The target was a helix-hairpin-helix domain-containing protein from a bacterium of the FCB group, and the sequence used may represent only one domain of it. The site addressed by the binder, a nanobody, lay mainly along one loop and the helices on either side.

Target sequence: MEVLMKRWNFVGCAVMALLWVSCATLSQLEAKRIDINTASRSQLETLPGIGPAVAQRIIEGRPYHNVKGLLNIKGIDMQRLKAIEPYITVVE

Starting nanobody: QVQLQESGGGLVQAGGSLRLSCAASGNTANIKSVGWYRQAPGKEREFVAGIGTRHTYYADSVKGRFTISRDNAKNTVYLQMNSLKPEDTAVYYCAAIDLVRKKKYWGQGTQVTVSS

Modelled complex:
């Protein structure tokens, strides 16, 4: 009887801890998104397939209201946009 | 300080057209880009169209039907809406981005209602 009570408490703590870790991990991923309106050139260059020339063109085309504005940048086609989209955001 | 005022909304039958205007006033020197957004009841605000210094871009749902344009002499951006559908019914907002002040300015919105 008491062993079952301890196991339930331990299981509850483990589930809560796993949920907290998952929540923190998700928050950290969102915090890593690069704002295309404010990011430095070096931050933009960390994006898949974005080199110095494309990064500079992104900066020169600011501001953006939506990530689709990047399709107007020489060197960014739809495949490139899909590849970088998880890592970028447009924030105010 | 930038003030944006939308106009040109109203009631129109499906298949009709409307032209929205977004007039900017105040300290507009750093406004390089304007966007149109819309919000239907109970839905999140969504991007519709944007115009920068050289380029325009559109949400997929309006591409080919809507055209964004700008008259720099009047500090006014337009949204020409053709072939309107009932699902285009929303409050339409314009917004401007000032990167120097790191601010986005919003208009008060104009209602567009498309009846079947």
């Amino acid at each position: 009887m008491e062993v079952l009570m301890k196991r339930w408490n331990f299981v509850g703590c483990a589930v809560m801890a796993l949920l907290w870790v998952s929540c923190a991990t998700l928050s950290q991923l969102e915090a890593k998104r690069i704002d295309i309106n404010t990011a430095s050139r070096s931050q933009l260059e960390t994006l898949p397939g974005i080199g110095p020339a494309v990064a500079q063109r992104i900066i020169e085309g600011r501001p953006y209201h939506n990530v689709k504005g990047l399709l107007n940048i020489k060197g960014i086609d739809m495949q490139r946009l899909k590849a970088i989209e998880p890592y970028i955001t447009v924030v105010e | 300080q930038v003030q944006l005022q939308e106009s040109g909304g109203g009631l129109v039958q499906a298949g009709g057209s409307l032209r929205l205007s977004c007039a900017a006033s105040g300290n507009t020197a750093n406004i390089k880009s304007v966007g149109w957004y819309r919000q239907a009841p109970g839905k999140e605000r969504e991007f519709v169209a944007g115009i920068g210094t050289r380029h325009t871009y559109y949400a997929d749902s309006v591409k080919g039907r809507f055209t964004i344009s700008r008259d720099n002499a009047k500090n006014t951006v337009y949204l020409q809406m053709n072939s309107l559908k009932p699902e285009d019914t929303a409050v339409y907002y314009c917004a401007a981005i000032d990167l120097v002040r790191k601010k986005k300015y919003w208009g008060q919105g104009t209602q567009v209602t498309v009846s079947s």

Residues are numbered sequentially along each chain, without an antibody numbering scheme. All structures and effects on binding described here were computed, so they are plausible estimates and not measurements.

In the starting model, target H65 formed hydrogen bonds with binder S33 and G35 in CDR1, Y37 in the framework and Y57 in CDR2. Binder F47 and I97 also rested against it. To one side, L99 in CDR3 lay against target N37, R62 and P63. To the other, binder H55 met target N72, and binder D60 formed a salt bridge with target K68. Each round edited the baseline, meaning the best nanobody so far.

## Round 1: A96L

With A96L, the modelled interface improved, and the edit entered the baseline. This CDR3 position only grazed target H65, as either alanine or leucine, so direct contacts did not explain the gain. The larger side chain may have steadied the nanobody's own loop.

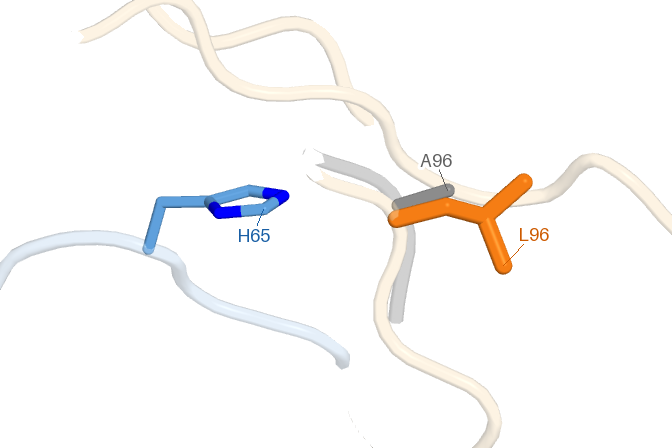
A96L is shown near target H65, with the old side chain in gray, the new one in orange and the target in blue. Throughout, dashed lines are the polar contacts of just the one model drawn; only those that persist from model to model count as bonds in the text.

## Round 2: K32I/L99K

Predicted affinity fell sharply with K32I/L99K, and the pair was discarded. Binder K32 in CDR1 had no lasting target contact, whereas L99 had rested on target N37, R62 and P63. The variant could not be placed reliably. A lysine beside the target's arginine may have brought charge repulsion, although neither edit was tested alone.

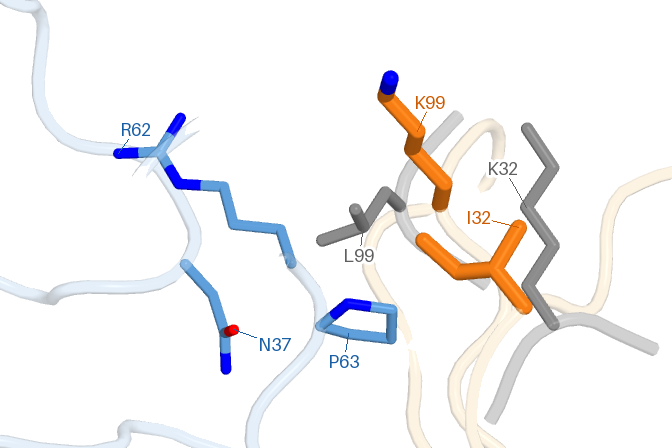
K32I/L99K is overlaid on the baseline pose, with target N37, R62 and P63.

## Round 3: G35D/Y57N

G35D/Y57N was strongly disfavored by the calculation, and no dependable binding mode emerged. Both original residues had hydrogen-bonded to target H65, and the Y57 ring had covered target N66, K68 and G69. Aspartate may have crowded the histidine, while asparagine probably lacked the reach of tyrosine.

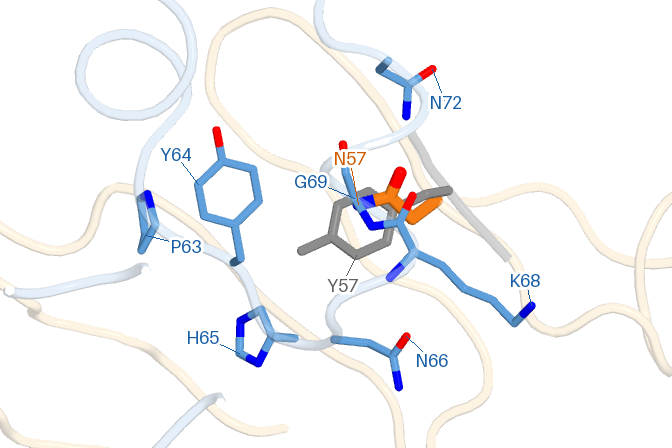
Y57N is superimposed on the baseline pose near target H65, N66, K68 and G69.

## Round 4: R54V/H55R

Predicted affinity rose markedly with R54V/H55R, and both CDR2 edits were carried forward. Binder R54 had lacked a steady partner, and H55 had simply leaned on target N72. Afterward, V54 and R55 each made a backbone hydrogen bond with N72, and R55 also lay against it. This suggested a better-seated loop, but the credit could not be assigned to either edit.

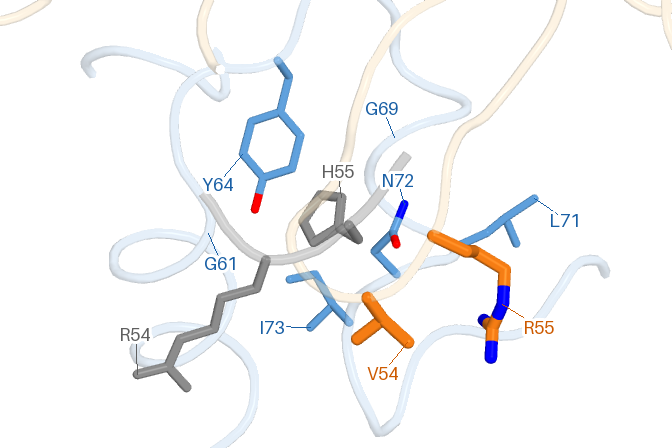
R54V/H55R is shown with target residues including G61, L71, N72 and I73.

## Round 5: L96A

The reversion L96A was predicted to impair binding severely, so leucine stayed. Binder L96 had no persistent target contact in the baseline, yet with alanine the nanobody's placement became uncertain. Together with round 1, this pointed to an indirect role, perhaps in supporting CDR3.

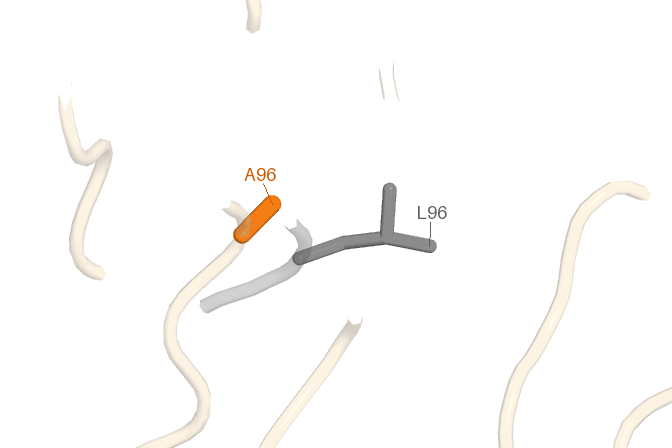
L96A is shown with no target residue close enough to be drawn.

## Round 6: R55N/A95P

The modelled interface deteriorated greatly with R55N/A95P. Binder R55 had engaged target N72, while A95, at the base of CDR3, had brushed target H65. No trustworthy arrangement replaced these contacts. Proline lacks a backbone amide hydrogen and may have distorted the strand leading into CDR3, though R55N could also have contributed.

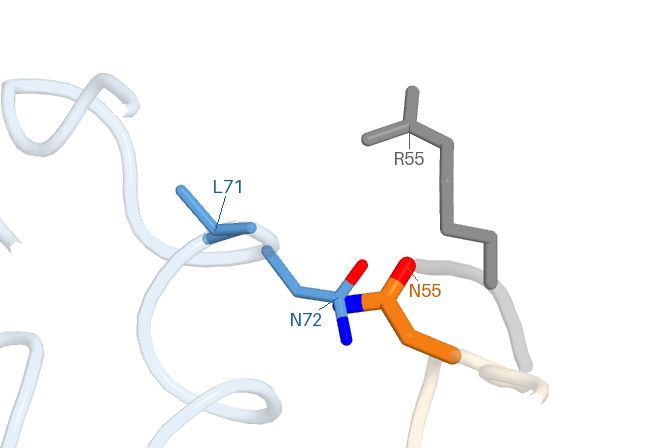
R55N appears beside target L71 and N72.

## Round 7: T53V

T53V left predicted affinity essentially unchanged and was not adopted. Threonine and valine have similar branched shapes, and both rested against target G61. The hydroxyl at this CDR2 position therefore seemed to matter little.

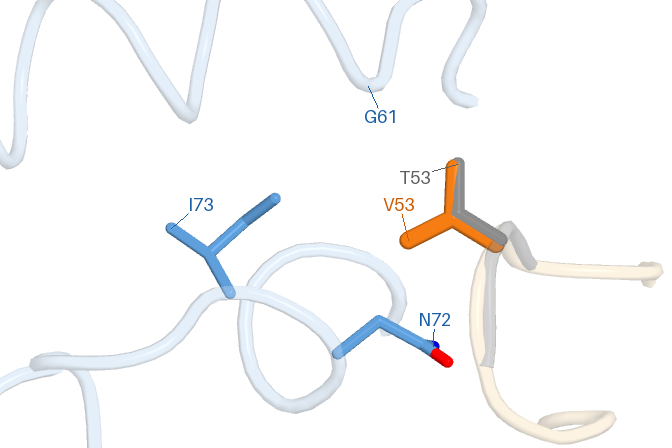
T53V is shown with target G61, N72 and I73.

## Round 8: T53V/Y57A

T53V/Y57A was computed to be highly unfavorable, leaving the complex poorly defined. Because T53V alone had been neutral, Y57A was the likely cause. Alanine could supply neither the tyrosine's hydrogen bond to the backbone of target H65 nor its broad surface against N66, K68 and G69.

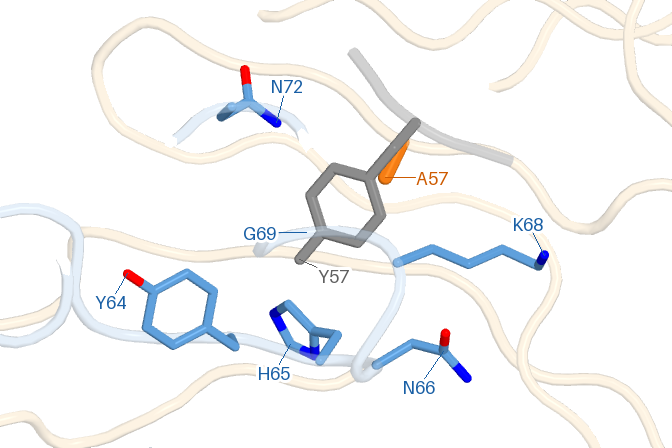
Y57A is laid onto the baseline pose beside target H65, N66, K68 and G69.

## Round 9: V54H/K104Y

A large fall in predicted affinity followed V54H/K104Y. Binder V54 had made a backbone hydrogen bond with target N72, and K104 in CDR3 had lightly touched target E92. Histidine may have unsettled CDR2, or tyrosine may have removed a weak charge attraction. With no reliable model of the variant complex, the cause remained open.

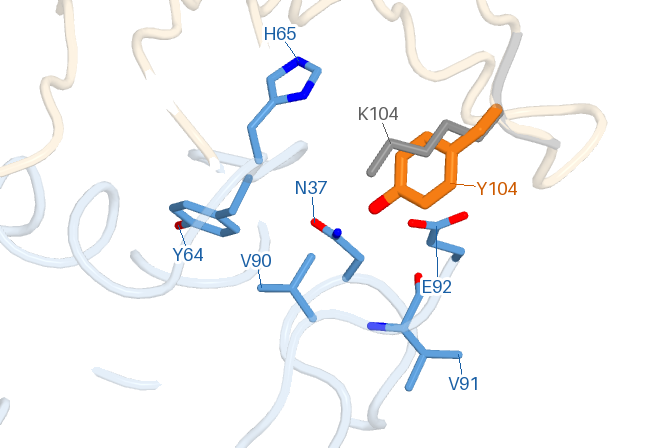
K104Y is overlaid on the baseline pose near target residues including V90, V91 and E92.

## Round 10: A95T

The calculation strongly disfavored A95T. Alanine had made only glancing contact with target H65, but threonine left the nanobody without a convincing placement. The position probably had little room for a branched, polar side chain, a reading compatible with round 6.

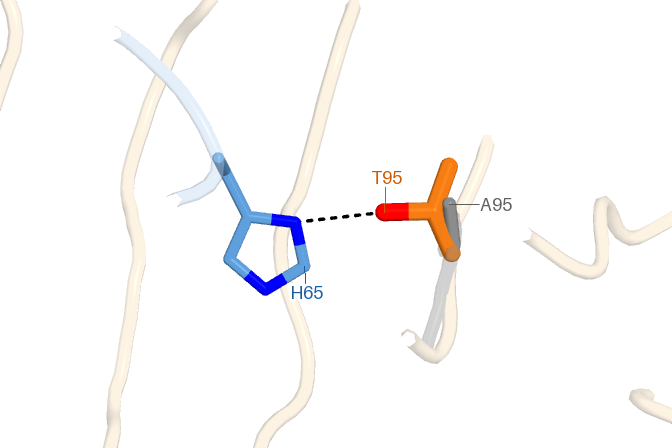
A95T is shown next to target H65.

## Round 11: L99F

L99F was predicted to impair binding greatly. Leucine had fitted against target N37, R62 and P63, whereas phenylalanine yielded no well-defined complex. Since both are hydrophobic, size and shape seemed to matter here, with a rigid ring fitting less well than a compact aliphatic chain.

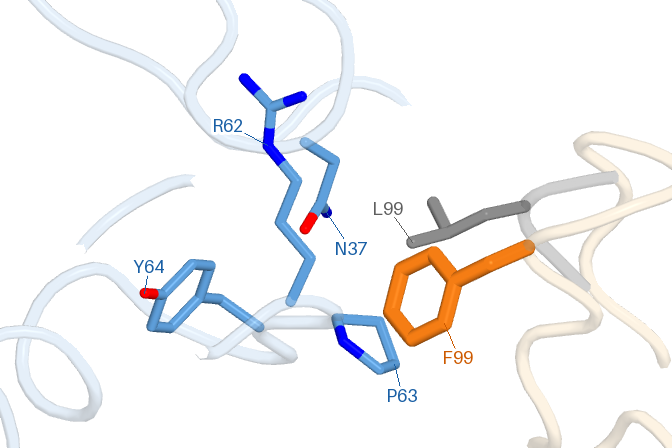
L99F is superimposed on the baseline pose with target N37, R62, P63 and Y64.

## Round 12: G52S/V54F

With G52S/V54F, the modelled interface deteriorated substantially. Binder position 52 in CDR2 grazed target N72 both before and after. F54 now lay against target E60, G61 and I73, but the backbone hydrogen bond between V54 and target N72 was gone. The ring may have drawn the loop out of position, although an effect of serine could not be excluded. New contacts did not in themselves make a better design.

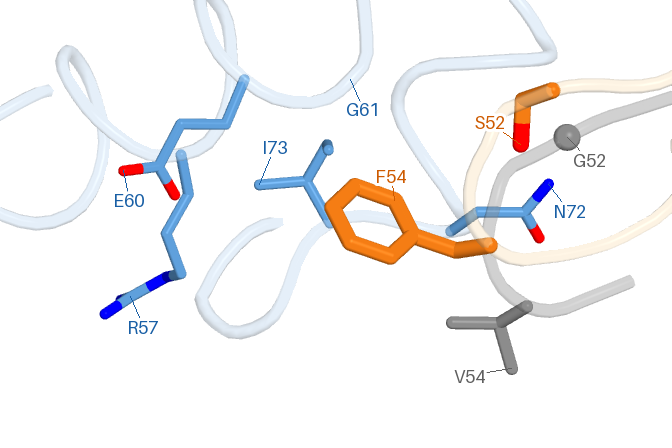
G52S/V54F is shown with target R57, E60, G61, N72 and I73.

## Round 13: V54T/L99W

Predicted affinity fell steeply with V54T/L99W, and the binding mode became uncertain. Threonine resembled the valine beside target N72 in shape, but tryptophan was much bulkier than the leucine on target N37, R62 and P63. Round 11 made L99W the stronger suspect without clearing V54T.

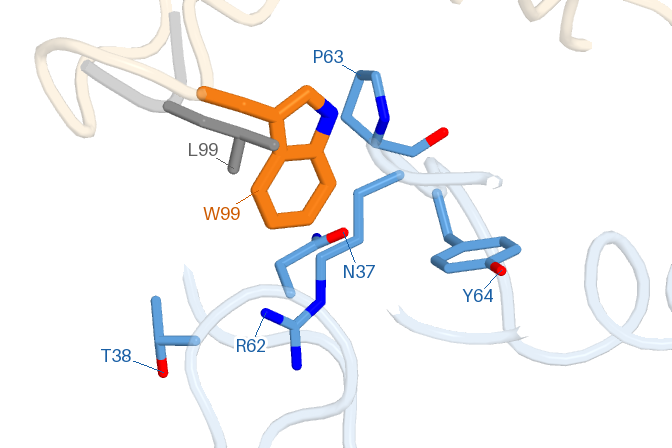
L99W is laid onto the baseline pose near target N37, R62 and P63.

## Round 14: V34N/L99I

V34N/L99I was computed to be very unfavorable and gave no credible placement. Binder V34 in CDR1 had scarcely contacted target H65, but this position usually faces a nanobody's core, where asparagine would be costly. Isoleucine branches closer to the backbone than leucine and may also have fitted poorly against target N37, R62 and P63.

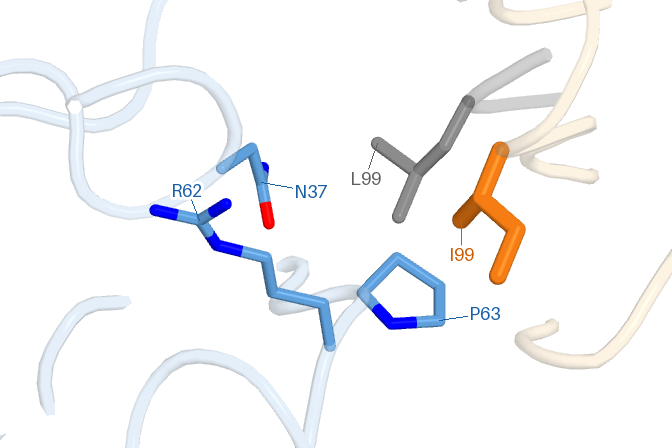
L99I is overlaid on the baseline pose beside target N37, R62 and P63.

## Round 15: S33D/V54R

S33D/V54R was heavily disfavored by the calculation. In the baseline, binder S33 and V54 had made backbone hydrogen bonds with target H65 and N72, respectively, but the variant's contacts could not be established. Aspartate may have buried a charge near target P63, and restoring R54 may have undone some of the gain from round 4.

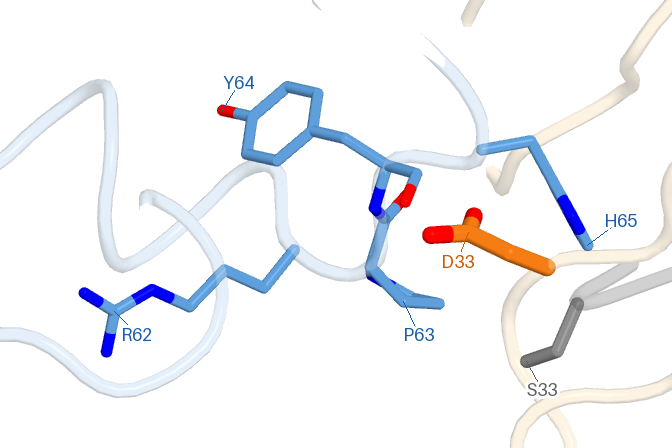
S33D is superimposed on the baseline pose with target R62, P63, Y64 and H65.

## Round 16: T53V/R55G

T53V/R55G was predicted to improve binding, and the variant became the baseline. Binder V53 kept the contact with target G61, while G55 retained only a trace of the arginine's contact with target N72. Its neighbors adjusted: V54 exchanged its backbone hydrogen bond for packing against N72, and T56 gained a backbone hydrogen bond with that residue. Binder S33 also gained a hydrogen bond to the backbone of target P63.

Since T53V alone had been neutral, R55G probably drove the gain, though the edits may have cooperated. The flexibility of glycine may have let CDR2 settle more comfortably.

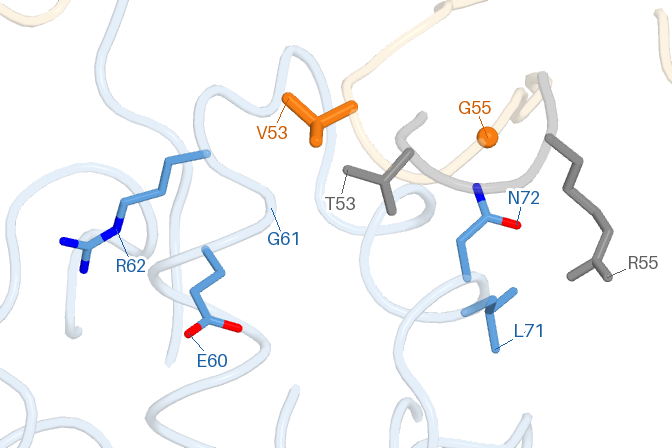
T53V/R55G is shown with target E60, G61, R62, L71 and N72.

## Round 17: G55N/Y57G

The modelled interface deteriorated severely with G55N/Y57G, and no clear arrangement remained. Y57G removed the side chain that had spanned target H65, N66, K68 and G69, echoing round 8. G55N may additionally have restricted the loop near target N72.

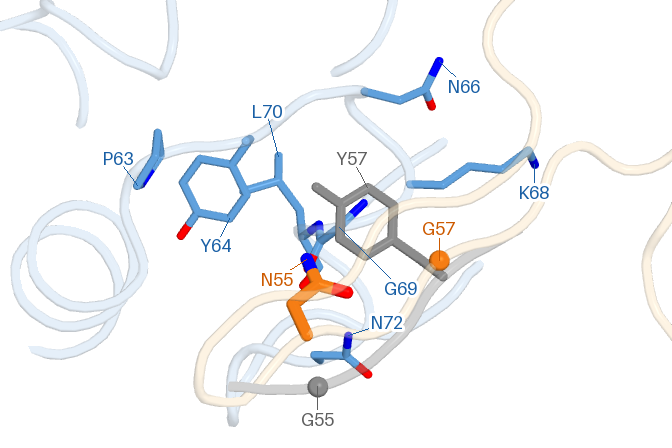
G55N/Y57G is laid onto the baseline pose near target N66, K68, G69 and N72.

## Round 18: Y57N/I97N

For Y57N/I97N, predicted affinity fell far below the baseline, and the nanobody could not be positioned with confidence. Binder Y57 had hydrogen-bonded to target H65 and covered nearby residues, while I97 in CDR3 had rested on target P63 and H65. Short polar side chains probably could not replace this packing, although the share of each edit was unknown.

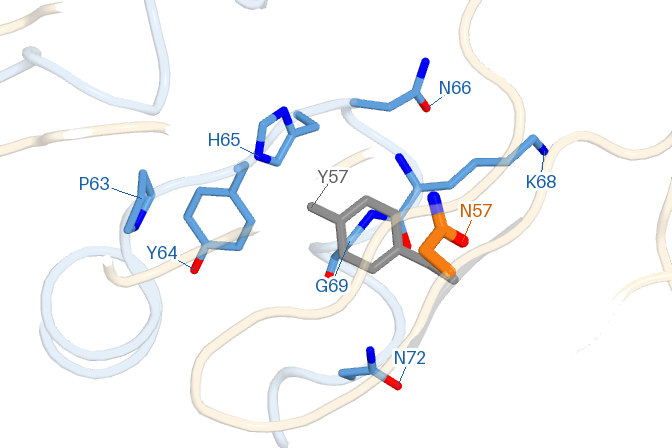
Y57N is overlaid on the baseline pose with target residues including P63, H65, N66 and K68.

## The resulting design

The best design came from round 16 and carried T53V/R54V/H55G/A96L relative to the start. Its predicted affinity was much higher, and its interface was modelled with confidence.

Final nanobody: QVQLQESGGGLVQAGGSLRLSCAASGNTANIKSVGWYRQAPGKEREFVAGIGVVGTYYADSVKGRFTISRDNAKNTVYLQMNSLKPEDTAVYYCALIDLVRKKKYWGQGTQVTVSS

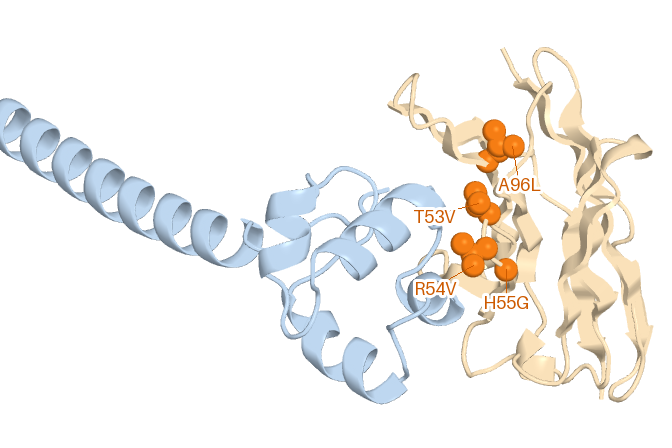
The final complex is shown with the target in pale blue, the binder in pale orange and the side chains that differ from the start as orange spheres.

The predictions favored a binder that surrounded target H65 with hydrogen bonds and close packing. Small residues at binder positions 33 and 35, aromatic rings at 37, 47 and 57, and aliphatic side chains at 97 and 99 carried this interface, while D60 paired with target K68. Among these, the evidence was clearest for Y57 and L99, whereas Y37, F47 and D60 were never edited.

Around that center, the calculation favored a small alanine at 95, a supporting leucine at 96, and a CDR2 with V54 and G55 that brought its backbone to target N72. Position 53 accepted threonine or valine. The predictions argued against shortening Y57 or L96, enlarging A95 and placing an aromatic ring at 99. Less firmly, because the edits came in pairs, they also argued against charges at 33, 35 or 99, polar residues at 34 or 97, and bulky side chains at 54.